Biochemist: The target is a GCN5-related N-acetyltransferase from Jonesia, possibly just one domain of it, and the binder is a nanobody.

Target: MEGMADVSGDVDVVQVAEMNRFEAWMPDGSVAGFLEYRLEGQGLFQKVLVMPHTVVNPQYEGRGVGSALVREALSWARKIGAQVDPQCSFVAAYLRRHPVYSDVWDGAGSASE

Starting nanobody: QVQLVETGGGSVQAGDSLTLSCAASERNSNTYEVGWYRQVPGKEREPVAALNLRNGKTNYADSVEGRFTISRDNAKNTMYLRMSSLKPEDTAVYYCAAFVKLPSGDWVYYWGQGTQVTVSS

A model of the two together, with the target as the first chain:
Amino acid sequence: MEGMADVSGDVDVVQVAEMNRFEAWMPDGSVAGFLEYRLEGQGLFQKVLVMPHTVVNPQYEGRGVGSALVREALSWARKIGAQVDPQCSFVAAYLRRHPVYSDVWDGAGSASE
Amino acid sequence: QVQLVETGGGSVQAGDSLTLSCAASERNSNTYEVGWYRQVPGKEREPVAALNLRNGKTNYADSVEGRFTISRDNAKNTMYLRMSSLKPEDTAVYYCAAFVKLPSGDWVYYWGQGTQVTVSS
């Protein structure tokens, strides 16, 4: 378990809007991973935050980096009034485990259900 | 592929009511929301009303709130825009629209061809 220590408390998640992604920065300046997104929905239609891709560098896998990225993206979805489309399986699994986010995700739109 | 057909447009006097209909070719599409837009010549299309098919929530442009009502008949795969207390500024071509998630994961808009509403003072 020692090699699988959670590092999410050390991560600084930064939104890089010009690249349409959230990045996880470590204290030493390295980038541990990122979560890509795009916004859909015009006018009066419901905004949808599509999250197709989450990448965590292999040395940080299983250490809370992906979860930190997802939490920040979901926090942003709430702030902008978006519903989420978790096309990335990691994000979809996160949402299933955390029903507190039912305000931004109703389970719809998943092909697997 | 969703095809949308608007009907019910016409010429009326200020204060009159009119109901627009929008029939969709397929009810089993992954349609997320339906709605109405309108366009005055020389201007961009503007939103009028939207109905979320997942939770039934409606939204209206400020200019039509309280006067227009969007609704849907699921059995007929048809949505409606009931317009009351019509004003000359409601004169426009009205388009129905559908916001759909394709099996590919792409989100797309389908538009009808439009129906003219003209409100005389």
């Amino acid at each position: 378990m020692e090699g699988m220590a959670d590092v999410s408390g050390d991560v600084d998640v930064v939104q890089v809007a010009e690249m349409n992604r959230f990045e996880a920065w470590m204290p030493d300046g390295s980038v541990a991973g990122f979560l890509e997104y795009r916004l859909e929905g015009q006018g009066l239609f419901q905004k949808v935050l599509v999250m197709p891709h989450t990448v965590v560098n292999p040395q940080y896998e299983g250490r809370g980096v992906g979860s930190a990225l997802v939490r920040e993206a979901l926090s942003w979805a709430r702030k902008i009034g978006a519903q989420v489309d978790p096309q990335c399986s990691f994000v979809a699994a996160y949402l299933r485990r955390h029903p507190v986010y039912s305000d931004v995700w109703d389970g719809a739109g998943s092909a697997s259900e | 592929q969703v095809q949308l057909v608007e009907t019910g447009g016409g010429s009326v006097q200020a204060g009159d009511s009119l109901t627009l209909s929008c029939a969709a070719s397929e009810r089993n599409s992954n349609t997320y929301e339906v709605g109405w837009y309108r366009q005055v010549p020389g201007k961009e299309r503007e939103p009028v009303a939207a109905l979320n098919l997942r939770n039934g929530k409606t939204n209206y442009a400020d200019s039509v709130e309280g006067r227009f009502t969007i609704s849907r008949d699921n059995a007929k795969n048809t949505m409606y825009l009931r317009m009351s207390s019509l004003k000359p500024e409601d004169t426009a071509v009205y388009y129905c629209a559908a916001f759909v998630k394709l099996p590919s994961g792409d989100w797309v808009y389908y538009w009808g061809q439009g129906t003219q509403v003209t409100v005389s003072s």

Where does it sit?

Structural biologist: On the target's loop from Gly41 to Gln46 and on strand residues including Arg38, Glu40, Val48, Val50, Gln83 and Asp85. Numbering is sequential along each chain, not by an antibody scheme. All structures and binding effects here are computed and would need testing at the bench.

Biochemist: What does W107F do in CDR3?

Structural biologist: Trp107 lies against target Glu40, Val48 and Asp85, hydrogen-bonding to Asp85. The variant scores below the starting design. Phenylalanine adds target Val50, but the pose shifts and the bond disappears, suggesting that this position needs a donor.

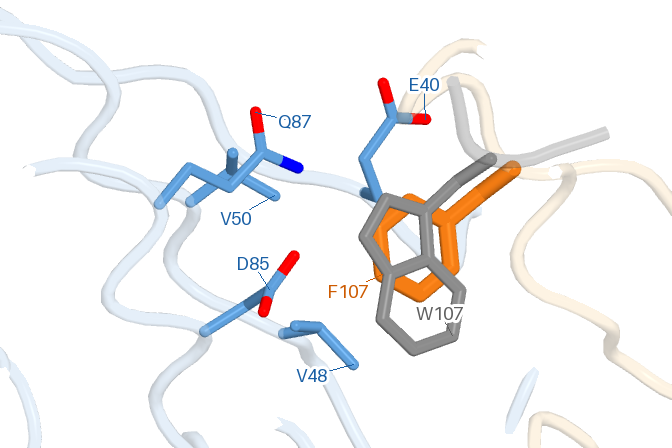
W107F near target Glu40, Val48, Val50 and Asp85, with the old side chain gray, the new orange and the target blue. Only one of the repeated predictions is pictured each time, with dashes for its possible hydrogen bonds; only those that persist from model to model count as bonds in the text.

Biochemist: And K101L, also in CDR3?

Structural biologist: Lys101 forms a salt bridge with target Asp85. The predicted effect is strongly negative. Leucine only grazes Asp85, and the lost charge pairing is the likely cost.

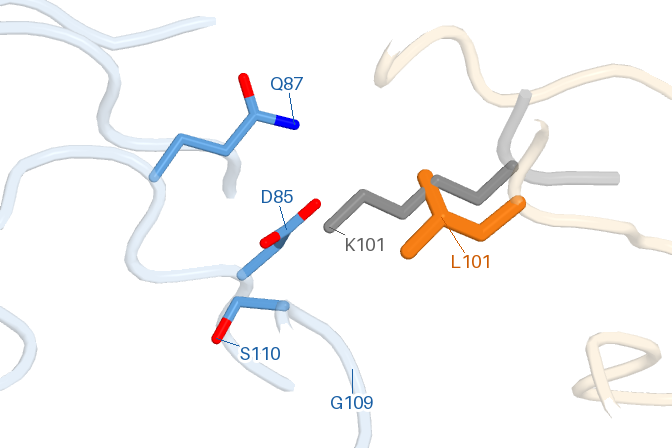
K101L near target Asp85, Gln87 and Gly109.

Biochemist: What about F99Y with W107F?

Structural biologist: Phe99, in CDR3, touches target Glu40, Gly41, Phe45 and Val48, while Trp107 bonds to Asp85. This scores far below the starting design, with no reliable pose. W107F alone costs less, so the hydroxyl at 99 probably adds to the damage.

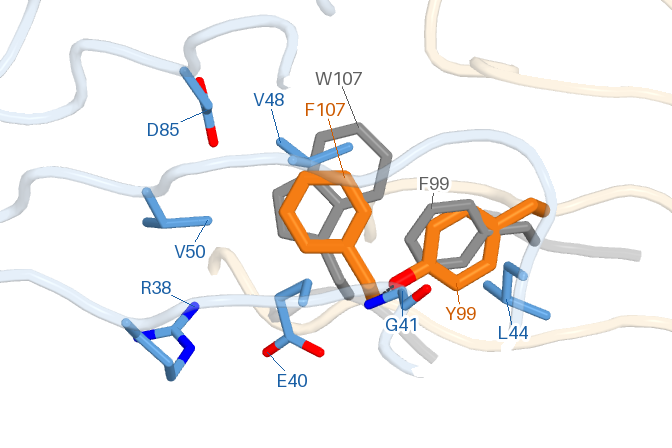
W107F and F99Y near target Glu40, Gly41, Val48 and Asp85.

Biochemist: How do G35F and D106Y fare together?

Structural biologist: Gly35 in CDR1 just brushes target Phe45, as the binder's Asp106 in CDR3 does target Arg38. The predicted effect is heavily negative, and the pose is uncertain. A ring may not fit in glycine's place, but either mutation could be responsible.

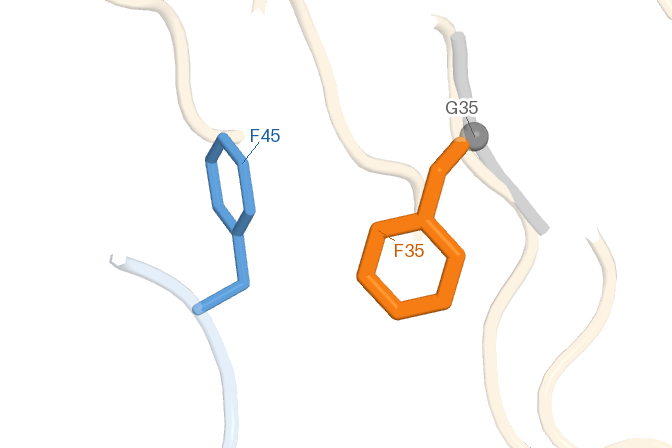
G35F beside target Phe45.

Biochemist: Take W107Y with Y109M.

Structural biologist: Trp107 bonds to target Asp85. Tyr109, in CDR3, bonds to the backbone of target Gly41 and Gln42 and touches both, plus Phe45. The variant scores above the starting design and becomes the incumbent, our running best. Tyr107 keeps the Asp85 bond and adds Val50, while Met109 rests on Gln42 and Phe45 without hydrogen bonds. A ring with a donor seems to suit 107, though the mutations share the credit.

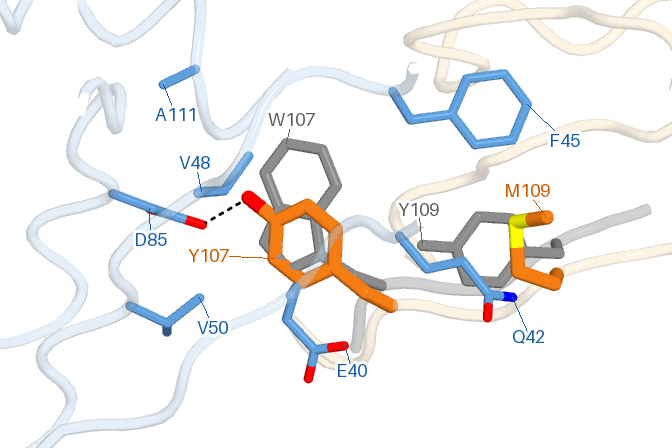
W107Y and Y109M near target Gln42, Phe45, Val50 and Asp85.

Biochemist: What happens with A97L in CDR3?

Structural biologist: Ala97 touches target Phe45. The variant scores level with the incumbent and is not kept. Leucine meets the same ring, but the binder's Tyr37 loses it, perhaps an even trade.

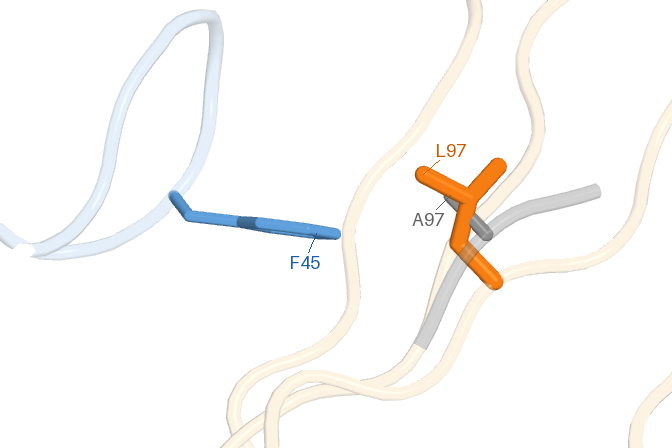
A97L beside target Phe45.

Biochemist: And E33T in CDR1?

Structural biologist: Glu33 contacts target Phe45 and Gln46, bonding to the Gln46 backbone. The predicted effect is neutral, so Glu33 stays. Threonine retains that bond and the Phe45 contact, suggesting that the charge is dispensable.

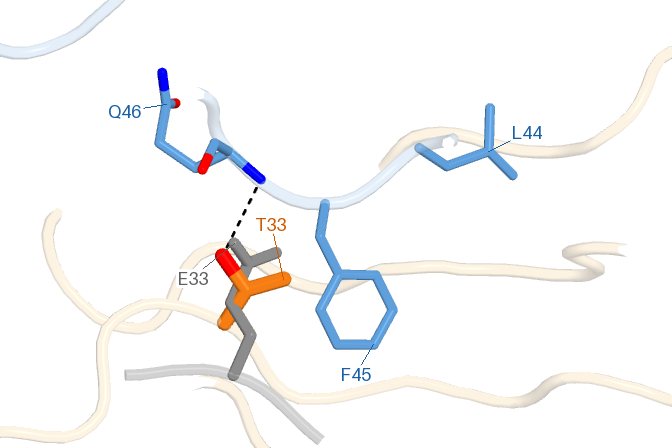
E33T near target Leu44, Phe45 and Gln46.

Biochemist: What of A50L in CDR2?

Structural biologist: Ala50 nestles against target Leu44 and Phe45. Here the variant scores far below the incumbent. Leucine keeps only Phe45, the pose moves, and the binder's Glu33 and Tyr37 lose that ring. There is probably too little room.

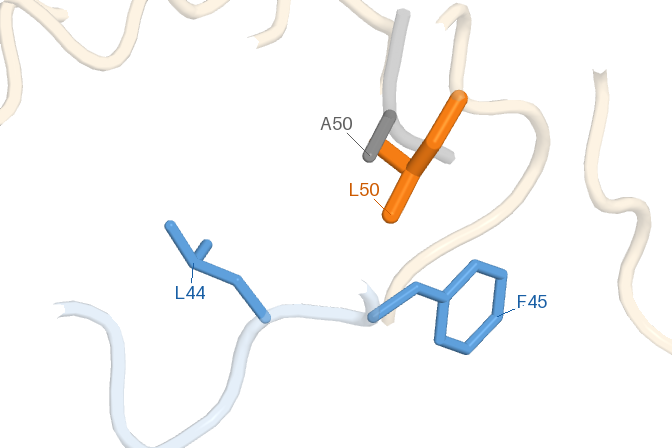
A50L beside target Leu44 and Phe45.

Biochemist: Suppose A50F comes with Y107E.

Structural biologist: Ala50 meets target Leu44 and Phe45, while Tyr107 covers Glu40, Val48 and Val50 and bonds to Asp85. The predicted effect is sharply negative, and no dependable pose emerges. Crowding at 50 and an acid facing two target acids are both plausible causes.

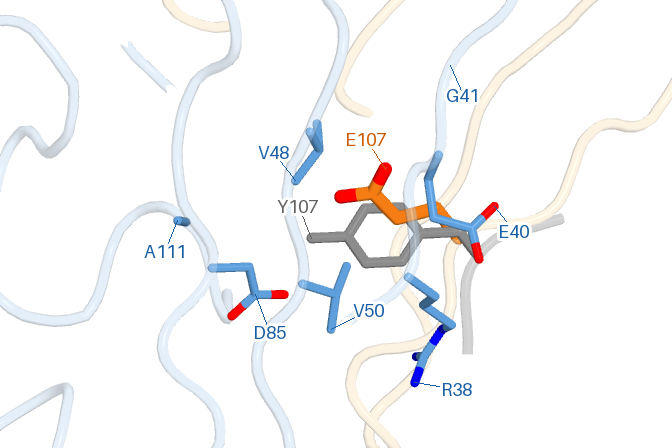
Y107E, laid onto the earlier design's pose, near target Glu40, Val48, Val50 and Asp85.

Biochemist: How about E33D?

Structural biologist: Glu33 touches target Phe45 and Gln46 and bonds to the latter's backbone. The predicted effect is positive, making this the incumbent. Aspartate preserves those contacts, and the binder's Asn52 gains a bond to Gln46. The shorter chain may fit more snugly, but that new bond also appears with E33T, so it cannot fully explain the gain.

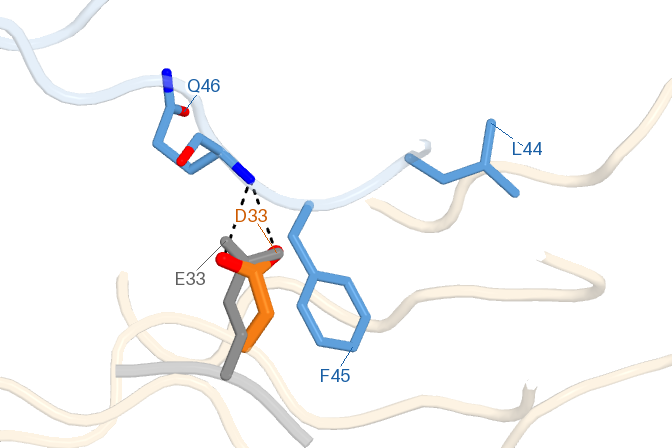
E33D near target Leu44, Phe45 and Gln46.

Biochemist: What do N59D and F99Y do together?

Structural biologist: Asn59 in CDR2 leans on target Leu44, and Phe99 on Glu40, Gly41, Phe45 and Val48. The pair scores below the incumbent. Asp59 keeps Leu44. Tyr99 bonds to Glu40 and the Gly41 backbone but leaves Val48, and the binder's Tyr37 loses its bond to the target's Gln42 backbone. The new bonds apparently fail to repay those losses or the charge at 59.

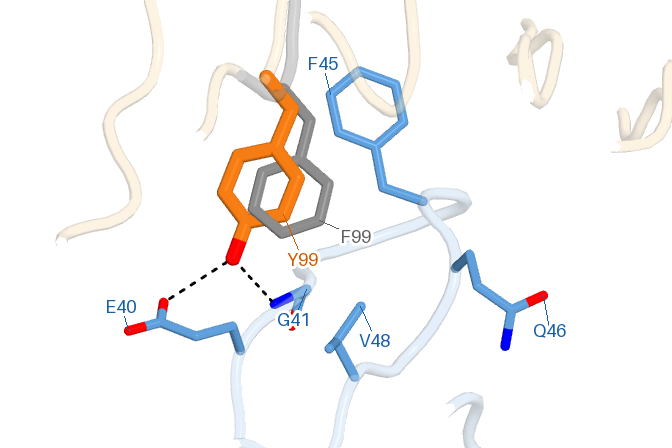
F99Y near target Glu40, Gly41, Phe45 and Val48.

Biochemist: And D33R with K101Y?

Structural biologist: Asp33 touches target Phe45 and bonds to the Gln46 backbone, while Lys101 pairs with Asp85. The variant scores far below the incumbent and has no trustworthy pose. Removing the salt bridge could suffice, as K101L suggests, so arginine's share is unknown.

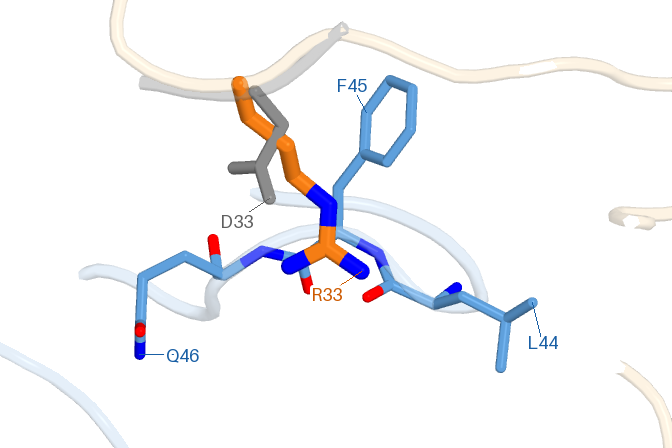
D33R, laid onto the earlier design's pose, near target Leu44, Phe45 and Gln46.

Biochemist: Consider Y32R with N52Y.

Structural biologist: Tyr32 in CDR1 touches target Val48, and Asn52 in CDR2 bonds to Gln46. This scores above the incumbent and replaces it. Tyr52 lies against target Phe45 and Gln46 and bonds to the Leu44 backbone, while Arg32 only skims Val48 and Gln83. The binder's Asn59 also gains a bond to that backbone, and Arg54 reaches Gln83. A fuller grip on the loop may explain it, though neither mutation is isolated.

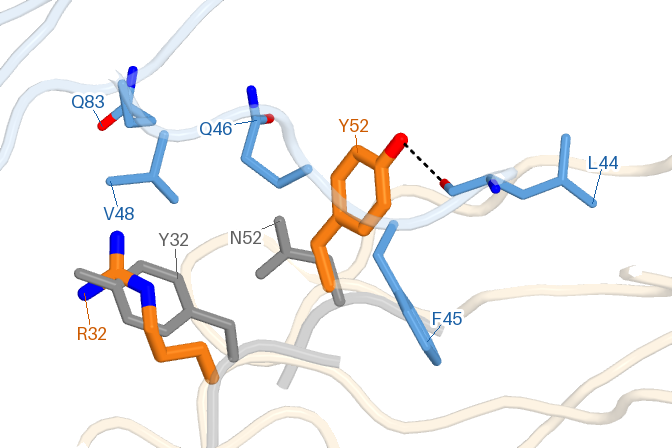
N52Y and Y32R near target Leu44, Phe45, Gln46, Val48 and Gln83.

Biochemist: What about N59D with A97G?

Structural biologist: Asn59 touches target Leu44 and bonds to its backbone, and Ala97 touches Phe45. The predicted effect is negative. The pose shifts, Asp59 moves to Phe45, and Gly97 has no lasting contact. Losing the amide donor, the methyl group or both may loosen the hold.

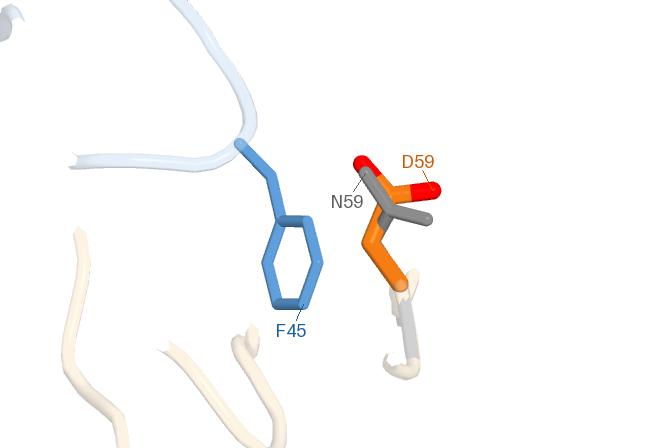
N59D beside target Phe45, with the old binder laid onto the new pose.

Biochemist: And Y52W with A97I?

Structural biologist: Tyr52 bonds to the target's Leu44 backbone and covers Phe45 and Gln46, while Ala97 meets Phe45. The variant roughly ties with the incumbent, which stays. Both replacements reproduce those contacts, although Asn59 loses its bond. The extra bulk seems merely tolerated.

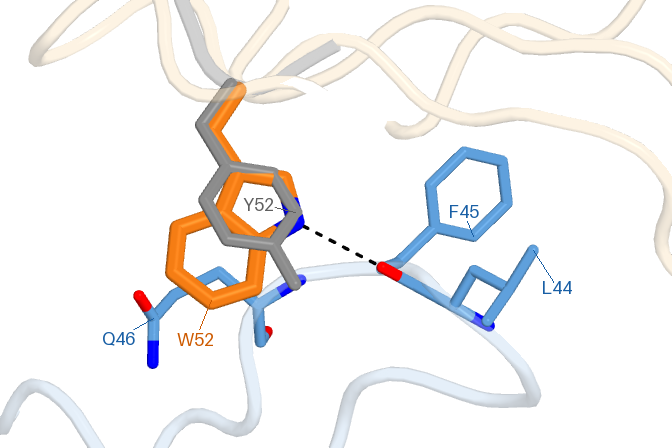
Y52W near target Leu44, Phe45 and Gln46.

Biochemist: How does Y52R with Y107N go?

Structural biologist: Tyr52 holds target Leu44, Phe45 and Gln46, and Tyr107 spans Glu40, Val48, Val50 and Asp85. The predicted effect is strongly negative. Arg52 keeps only Gln46 and Asn107 only Glu40. Each forms a hydrogen bond, but these probably cannot replace the rings' nonpolar packing and the bonds lost.

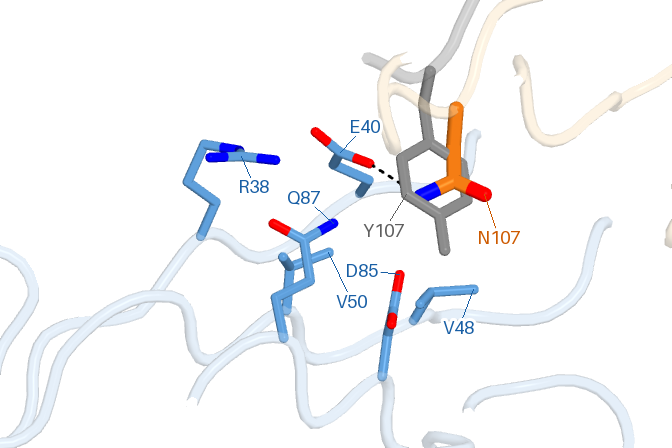
Y107N near target Glu40, Val48, Val50 and Asp85.

Biochemist: What about N59M with F99R?

Structural biologist: Asn59 bonds to the target's Leu44 backbone, and Phe99 touches Glu40, Gly41, Phe45 and Val48. Together they score below the incumbent. Met59 touches Leu44 without the bond, and Arg99 retains only Phe45, forming no salt bridge with Glu40. Either loss could matter.

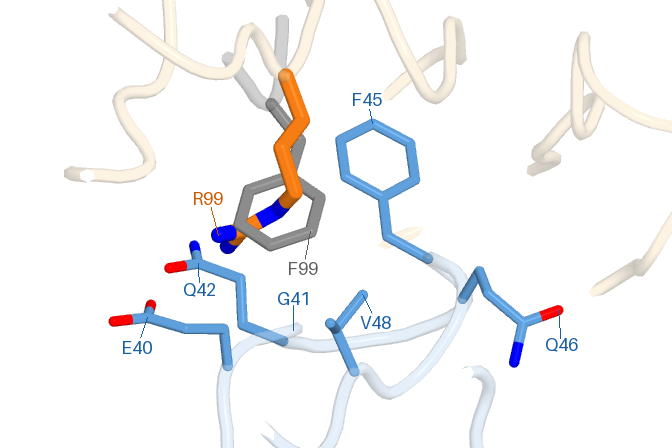
F99R near target Glu40, Gly41, Phe45 and Val48.

Biochemist: And V34Y in CDR1?

Structural biologist: Val34 hardly reaches target Phe45. The predicted effect is negligible, and valine stays. Tyrosine is just as marginal, so this side chain probably contributes little to the interface.

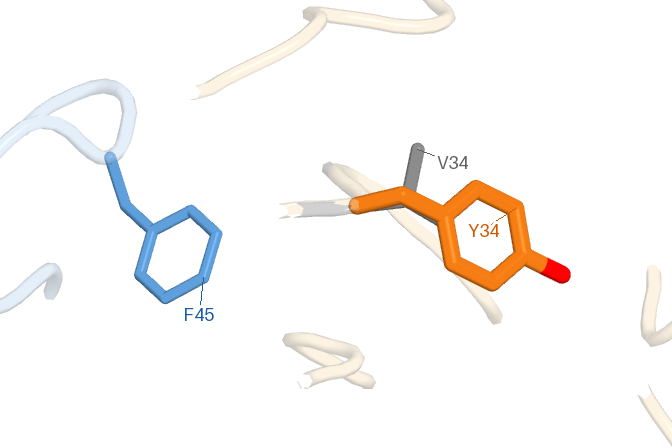
V34Y near target Phe45.

Biochemist: What does R32T do?

Structural biologist: Arg32 only brushes target Val48 and Gln83. The variant scores far below the incumbent. Threonine makes no steady contact, the binder's Tyr37 and Tyr52 lose target Phe45, and Tyr52 loses its backbone bond. Arginine's own contacts do not explain so large a drop; it may support its neighbours indirectly.

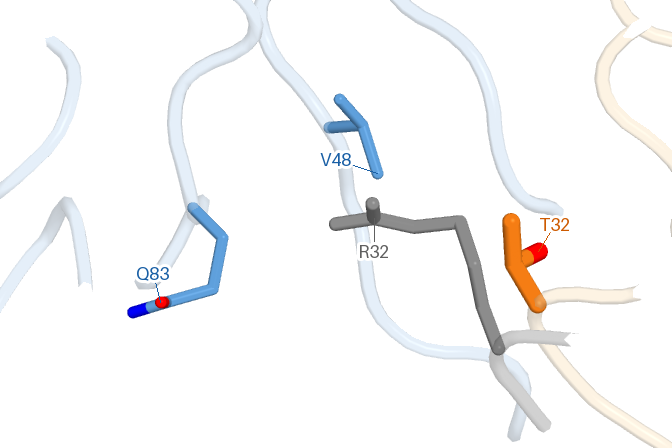
R32T near target Val48 and Gln83.

Biochemist: Which design comes out best overall?

Structural biologist: The one carrying Y32R, E33D, N52Y, W107Y and Y109M. It scores far above the starting design, and its predicted interface is confident.

Final nanobody: QVQLVETGGGSVQAGDSLTLSCAASERNSNTRDVGWYRQVPGKEREPVAALYLRNGKTNYADSVEGRFTISRDNAKNTMYLRMSSLKPEDTAVYYCAAFVKLPSGDYVMYWGQGTQVTVSS

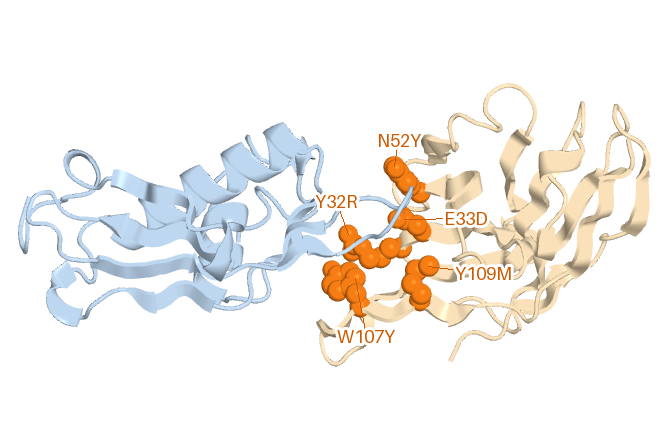
The final complex, with the target pale blue, the binder pale orange and the side chains that differ from the start as orange spheres.

Biochemist: So what does this target want from a binder?

Structural biologist: The predictions favor enclosing the target's Leu44 and Phe45 while anchoring its Asp85. Around the loop, they favor small Ala50, a ring with a donor at 52, and Asp33 and Asn59 bonding to the target backbone. Tyr37, Pro47, Ala97, Phe99 and Met109 complete the packing, with some spare room at 97. On the strands, they favor Lys101 for the salt bridge and Tyr107 to cover Val48 and Val50 while bonding to Asp85. The binder's Gly105 holds target Arg38 and Gln87 through its backbone, and Arg54 bonds to Gln83.

The predictions argue against bulk at 50, losing the charge at 101, a ring without a donor at 107, and threonine for Arg32, despite its sparse contacts. More tentatively, since the evidence comes from paired mutations, they disfavor polar replacements for Phe99, replacing Asn59, and giving up the rings at 52 and 107.